Interviewer: The target is a DUF4160 domain-containing protein: MRVGAYKGYVISVFIRDEHCPPHVHVRGNGWDARFRFSFLDGDVELWDVEPERRQPPMAVLKEIRGAIMQRHYLARARRIWWEYLQTVCLENHSWDWEAREVLPGLLIQPGVYVIARARHDVVGQKTILNLVRAPGFVEIEL

The starting nanobody, numbered sequentially rather than by an antibody scheme, is: DVQLQASGGGSVQAGGSLRLSCVASQNNIEDWPMGWYRQVPGSQRERVALIKLRIRTYAGSVEGRFTISRDNAKNSIYLQMNNLKPEDSAVYYCRAAGIGDYWGQGTQVTVSS

Here is the predicted structure of the unmutated complex.
């Protein structure tokens, strides 16, 4: 599914047999790059380029990263990922209630609650966390 | 010191709506946790909603009915309260808690059957 393009580079979310973390593919001439994105913030990170020997200059990859970080590209990437893959990739994570952060693992300790369900609200542009036996629930604006 | 002025309380019928406002006297607290608490006489204050940066947390009892928001240009937070129930009746206090810990004077919300 196409997210957009940047200087002729097509940015897509692949919707078949994709696995966490959330990511997009960028197709270049003889190479494919994966960039991780997040349902928790606007961060985008280069994950890899295949084949590595055909990697474009880092300056090109940094420009592409910057393009993906734009609000409308991220919103479209998140929408496609959520609608087709039905996950925000938090199934084995917990929430620290006072620190207000996601932690890896299904943790049993005071003030830290297992994430029972995590979902993306496309209209509201937010991620919603429902927690096991917590005092409430969490909304993260994107 | 930060001074917080809460307003918007009142009396409504069950199913009605109210919007609470809390204005801060200073703008250097934009990244502080701010929120709404409520208290019924004889009980402890309950944290209803909290906002810090892009993260909002809510009491489970208000899910789908209350929304906290922040307008940094106006140094304000708001609590939109929809589909109000008699059990929502309380004095509502706003709070800003960063390096310091500051409370507003409270605004009464009364929901009748």
């Amino acid at each position: 599914m196409r997210v957009g393009a940047y200087k002729g580079y097509v940015i897509s979310v692949f919707i078949r047999d994709e696995h966490c973390p959330p990511h997009v593919h960028v197709r270049g001439n003889g190479w494919d790059a994966r960039f991780r994105f997040s349902f928790l913030d606007g961060d985008v990170e280069l994950w890899d380029v295949e084949p590595e020997r055909r990697q474009p200059p880092m300056a090109v990859l940094k420009e592409i990263r910057g393009a993906i970080m734009q609000r409308h590209y991220l919103a479209r990437a998140r929408r496609i990922w959520w609608e087709y893959l039905q996950t925000v990739c938090l199934e084995n994570h917990s929430w620290d209630w006072e620190a207000r952060e996601v932690l890896p693992g299904l943790l049993i300790q005071p003030g830290v609650y297992v994430i029972a369900r995590a979902r993306h609200d496309v209209v509201g542009q937010k991620t919603i966390l429902n927690l096991v036996r917590a005092p409430g629930f969490v909304e993260i604006e994107l | 010191d930060v001074q917080l002025q809460a307003s918007g309380g009142g009396s409504v019928q069950a199913g009605g709506s109210l919007r609470l406002s809390c204005v801060a006297s200073q703008n250097n607290i934009e990244d502080w946790p701010m929120g709404w608490y409520r208290q019924v006489p004889g009980s402890q204050r309950e944290r209803v909603a909290l906002i810090k940066l892009r993260i909002r947390t809510y009491a489970g009892s208000v899910e789908g009915r209350f929304t906290i928001s922040r307008d940094n240009a106006k140094n304000s937070i708001y609590l939109q309260m929809n589909n109000l129930k008699p059990e929502d009746s309380a004095v509502y206090y706003c709070r800003a808690a960063g390096i310091g810990d500051y409370w507003g004077q409270g605004t009464q919300v009364t929901v009748s059957s």

All structures and effects on binding here are computed, not measured.

What does p.Arg56Lys do in the binder's CDR2?

Designer: Predicted binding is essentially unchanged, so the starting design remains the template. Like arginine, lysine forms a salt bridge with target Glu141 and a backbone hydrogen bond with target Glu139.

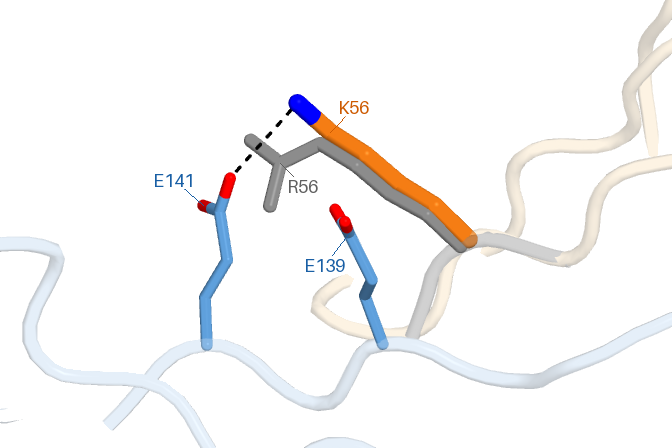
p.Arg56Lys beside target Glu139 and Glu141, with the old side chain gray, the new one orange and target residues blue. Only one of the repeated predictions is pictured each time, with dashes for its possible hydrogen bonds; a bond that most other predictions lack is treated as absent in the text.

Interviewer: What about p.Ile55Met + p.Arg56Gly?

Designer: This mutant is predicted to bind far more weakly and has no reliable placement. In the template, Ile55 rests against target Trp95, Arg100 and Ile140. Reshaping that side chain could hurt, as could glycine's flexibility and inability to form the salt bridge, but the effects cannot be separated.

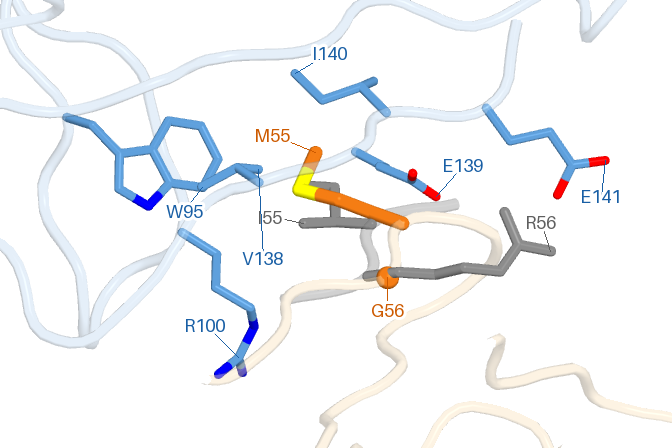
p.Ile55Met + p.Arg56Gly overlaid on the template's pose, near target Trp95, Arg100, Glu139 and Glu141.

Interviewer: And p.Ile55Thr + p.Tyr58Asp?

Designer: The calculation strongly disfavors it, again leaving the pose uncertain. The template's Tyr58 lies against target Phe137 and Glu139, with a backbone hydrogen bond to Phe137. Aspartate would replace its ring with a negative charge near a glutamate, while threonine offers less nonpolar surface than Ile55. Either could be responsible.

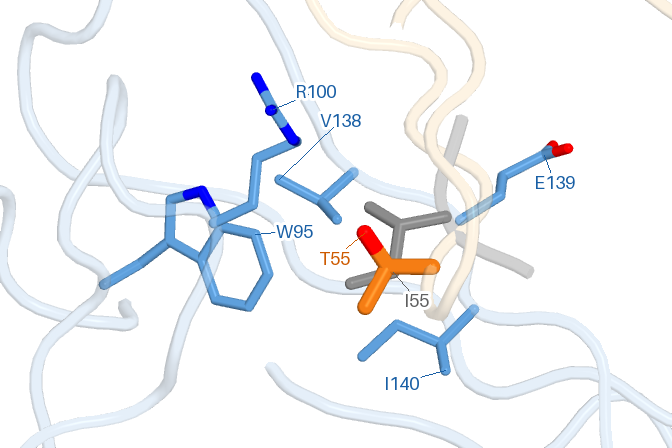
p.Ile55Thr overlaid on the template's pose, near target Trp95, Arg100 and Ile140.

Interviewer: How does p.Ala59Gly fare?

Designer: The predicted effect is negative, and no dependable pose emerges. This CDR2 alanine only grazes target Pro135, Gly136 and Phe137, so contacts explain little. Glycine may loosen the backbone next to Tyr58.

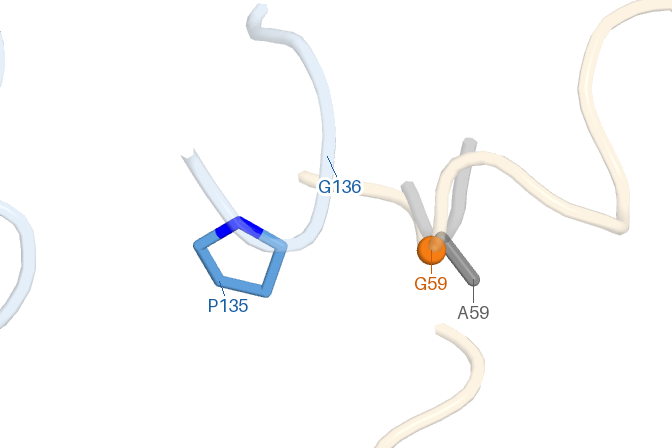
p.Ala59Gly beside target Pro135 and Gly136.

Interviewer: What happens with p.Leu53Arg + p.Arg56Lys + p.Thr57Ile + p.Ile99Arg?

Designer: Predicted binding is stronger, and this mutant becomes the template. Thr57 in CDR2 touches target Trp97 and Val138, whereas the more hydrophobic isoleucine meets Trp97 and Arg100. Lys56 preserves the existing bonds, and binder positions 53 and 99 have no persistent target contact before or after. Framework Arg47 loses its salt bridge to target Glu98. No single substitution can take the credit.

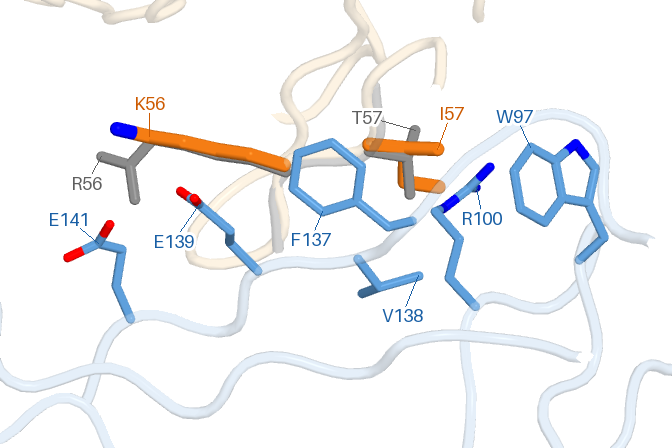
p.Arg56Lys + p.Thr57Ile near target Trp97, Arg100, Val138, Glu139 and Glu141.

Interviewer: What does p.Lys52Trp do?

Designer: It is predicted to bind more tightly, so the template takes it on. Lys52 in CDR2 puts a positive charge against target Arg100, which is also positive. Tryptophan keeps the contact with a neutral ring, probably relieving repulsion.

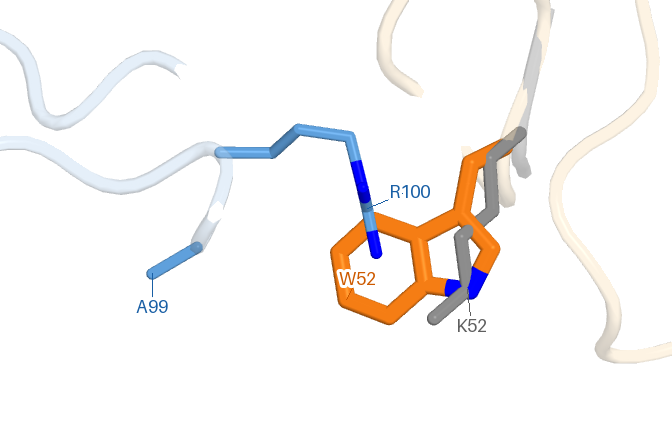
p.Lys52Trp beside target Ala99 and Arg100.

Interviewer: And the reversion p.Lys56Arg?

Designer: The calculation is indifferent, and Lys56 stays. Both residues make the backbone bond to target Glu139 and the salt bridge to Glu141.

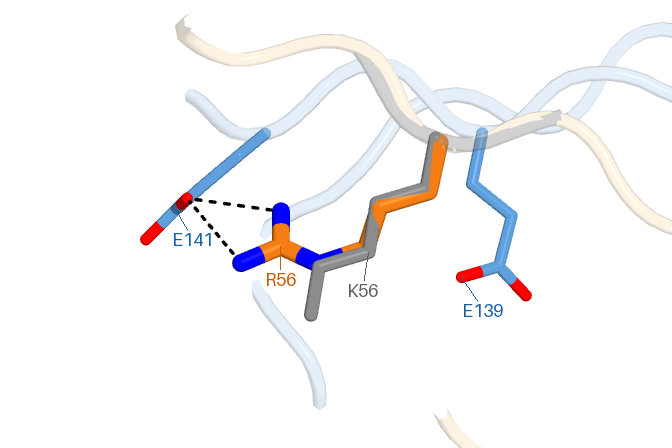
p.Lys56Arg beside target Glu139 and Glu141.

Interviewer: What about p.Ile57Val?

Designer: Predicted binding is weaker, so isoleucine stays. In this template, Ile57 reaches target Trp97, Arg100 and Val138, while valine, one carbon smaller, touches only Trp97. It seems to give up packing without offering anything in return.

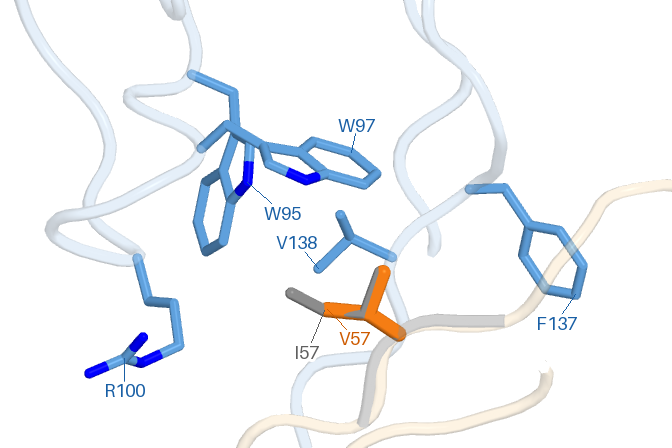
p.Ile57Val among target Trp95, Trp97, Arg100 and Val138.

Interviewer: How about p.Asn28Gly + p.Lys56Arg?

Designer: The predicted effect is neutral, and the template stands. Neither asparagine nor glycine at this CDR1 position engages the target consistently, and Arg56 again reproduces lysine's bonds.

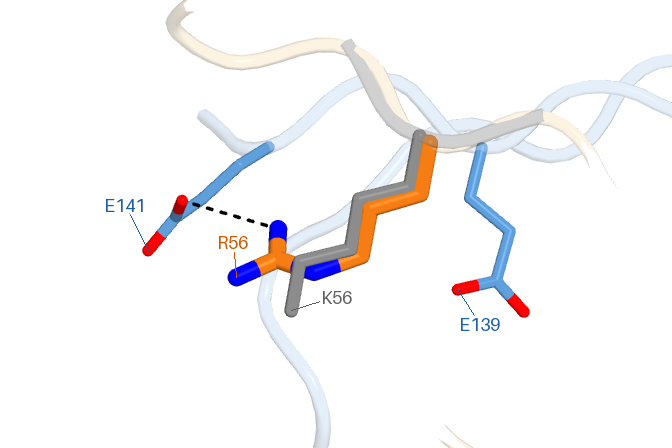
p.Lys56Arg beside target Glu139 and Glu141.

Interviewer: What comes of p.Trp52Asp + p.Ile55Gln + p.Lys56Glu + p.Tyr58Met?

Designer: Predicted binding is far weaker, with no trustworthy pose. Judging from the template, Glu56 would face target Glu141 with the same charge, and Gln55 would bring a polar group against target Trp95. The binder also loses the rings that meet target Arg100 and Phe137. Aspartate at 52 could in principle attract Arg100, but its own effect is hidden among the others.

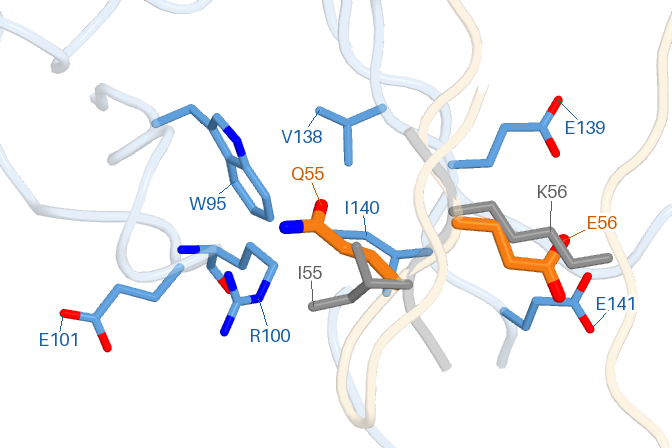
p.Ile55Gln + p.Lys56Glu overlaid on the template's pose, near target Trp95, Arg100, Glu139 and Glu141.

Interviewer: And p.Tyr58Phe?

Designer: It is predicted to bind about as well, and tyrosine stays. Phenylalanine retains the packing against target Phe137 and Glu139, along with the backbone bond, so the hydroxyl appears dispensable.

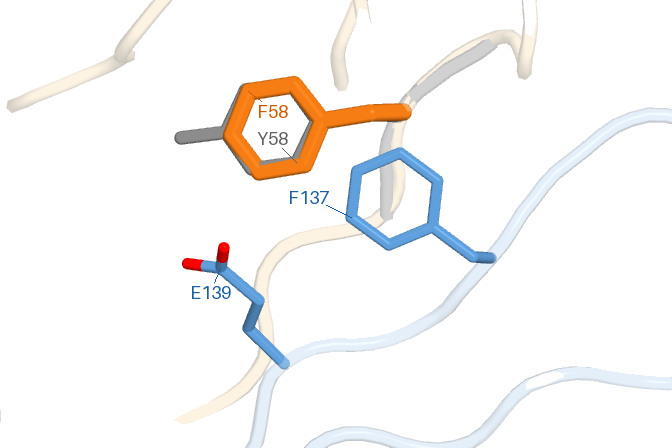
p.Tyr58Phe beside target Phe137 and Glu139.

Interviewer: What about p.Trp52His + p.Asp101Glu?

Designer: The calculation favors this pair, which gives a new template. Histidine lies against target Arg100 as tryptophan does, and adds a hydrogen bond to it, something a neutral histidine ring can accept. Position 101 in CDR3 has no lasting target contact with either acid. The new bond is a plausible explanation, although neither substitution is seen alone.

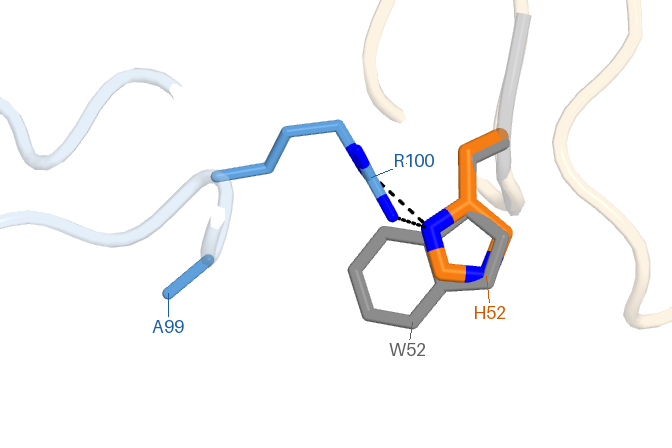
p.Trp52His beside target Ala99 and Arg100.

Interviewer: How does p.Arg54Tyr fare?

Designer: This mutant is predicted to bind more weakly, so Arg54 remains in CDR2. Its side chain donates hydrogen bonds to the backbones of target Leu40 and Glu141 and lies against Asp41 and Glu141. Tyrosine keeps the main-chain bond with Glu141 but otherwise touches only target Ile140. This acidic corner probably suits a long, positive hydrogen-bond donor better than a neutral ring.

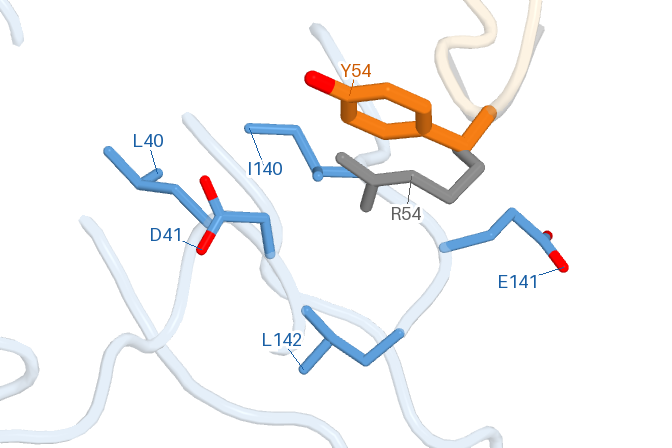
p.Arg54Tyr near target Leu40, Asp41, Ile140 and Glu141.

Interviewer: What does p.Ile57Asp do?

Designer: The predicted effect is positive, and aspartate enters the template. Isoleucine here touches target Trp97 and Arg100, while aspartate touches Trp97 and Val138, and binder Arg47 regains its salt bridge with target Glu98. Packing alone hardly explains the gain, since the similarly small valine is disfavored. The acid may help position Arg47 or complement nearby positive charge, though it makes no salt bridge with the target itself.

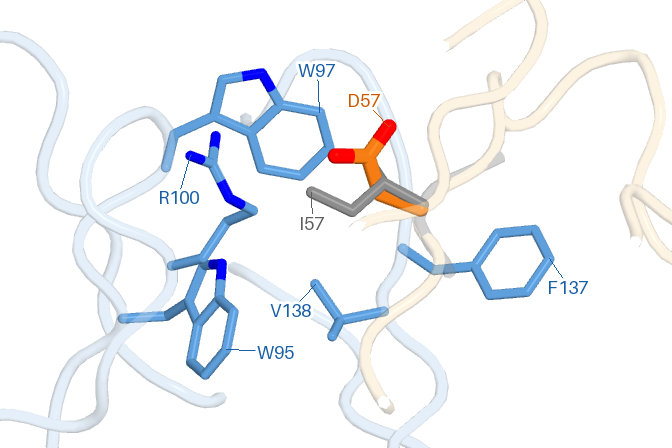
p.Ile57Asp among target Trp97, Arg100 and Val138.

Interviewer: And p.Asp57Phe?

Designer: It is disfavored by the calculation, so aspartate stays. The ring keeps target Trp97, loses Val138 and reaches Pro135, Gly136 and Phe137. Binder Leu50 now touches Trp97, and binder Gly60 forms a backbone bond with Pro135, but the salt bridge from Arg47 to target Glu98 disappears. The added contacts apparently do not make up for what is lost.

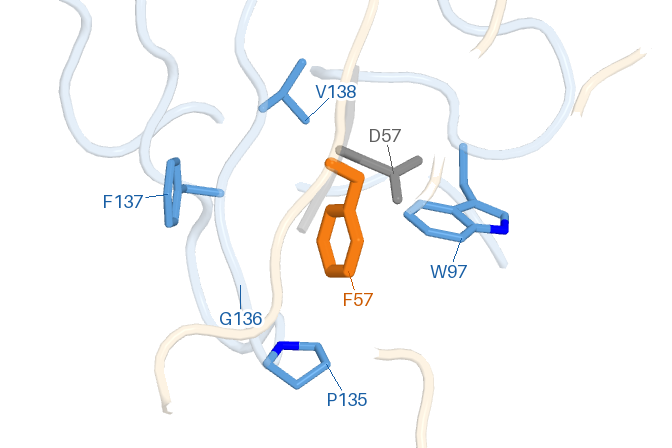
p.Asp57Phe near target Trp97, Pro135, Gly136, Phe137 and Val138.

Interviewer: Which design comes out best overall?

Designer: The template carrying p.Lys52His + p.Leu53Arg + p.Arg56Lys + p.Thr57Asp + p.Ile99Arg + p.Asp101Glu. It is predicted to bind far more tightly than the starting nanobody, and its interface is modelled with confidence.

Its sequence is: DVQLQASGGGSVQAGGSLRLSCVASQNNIEDWPMGWYRQVPGSQRERVALIHRRIKDYAGSVEGRFTISRDNAKNSIYLQMNNLKPEDSAVYYCRAAGRGEYWGQGTQVTVSS

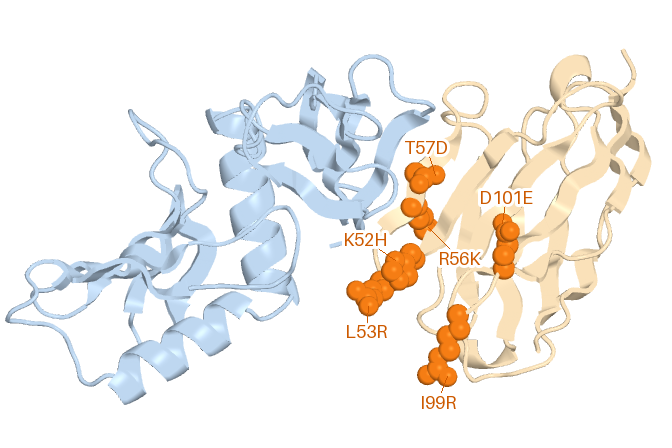
The final complex, with the target pale blue, the binder pale orange and side chains that differ from the start as orange spheres.

Interviewer: What does this target want from a binder?

Designer: The predictions favor a CDR2 that runs along the target's strand, with backbone bonds from binder positions 54, 56 and 58 to Glu141, Glu139 and Phe137, respectively. At 54 they favor arginine, facing target Leu40, Asp41 and Glu141. Lysine and arginine serve equally at 56, although the salt bridge there is not evident in the final model. Tyrosine and phenylalanine both suit 58, and Ile55 against target Trp95 and Arg100 is worth keeping, though it is never varied alone.

Opposite target Arg100, they favor a neutral ring at 52, with histidine in the best design and CDR1 Pro33 also touching that arginine. At 57 they prefer aspartate, beside target Trp97 and Val138. The framework contributes too, with Arg47 meeting target Trp97 and Glu98, and Glu63 lying against target Phe137.

They argue against lysine at 52, tyrosine at 54, valine or phenylalanine at 57 and glycine at 59. The steepest predicted losses come from replacing Ile55 together with the positive charge at 56, the ring at 58, or both.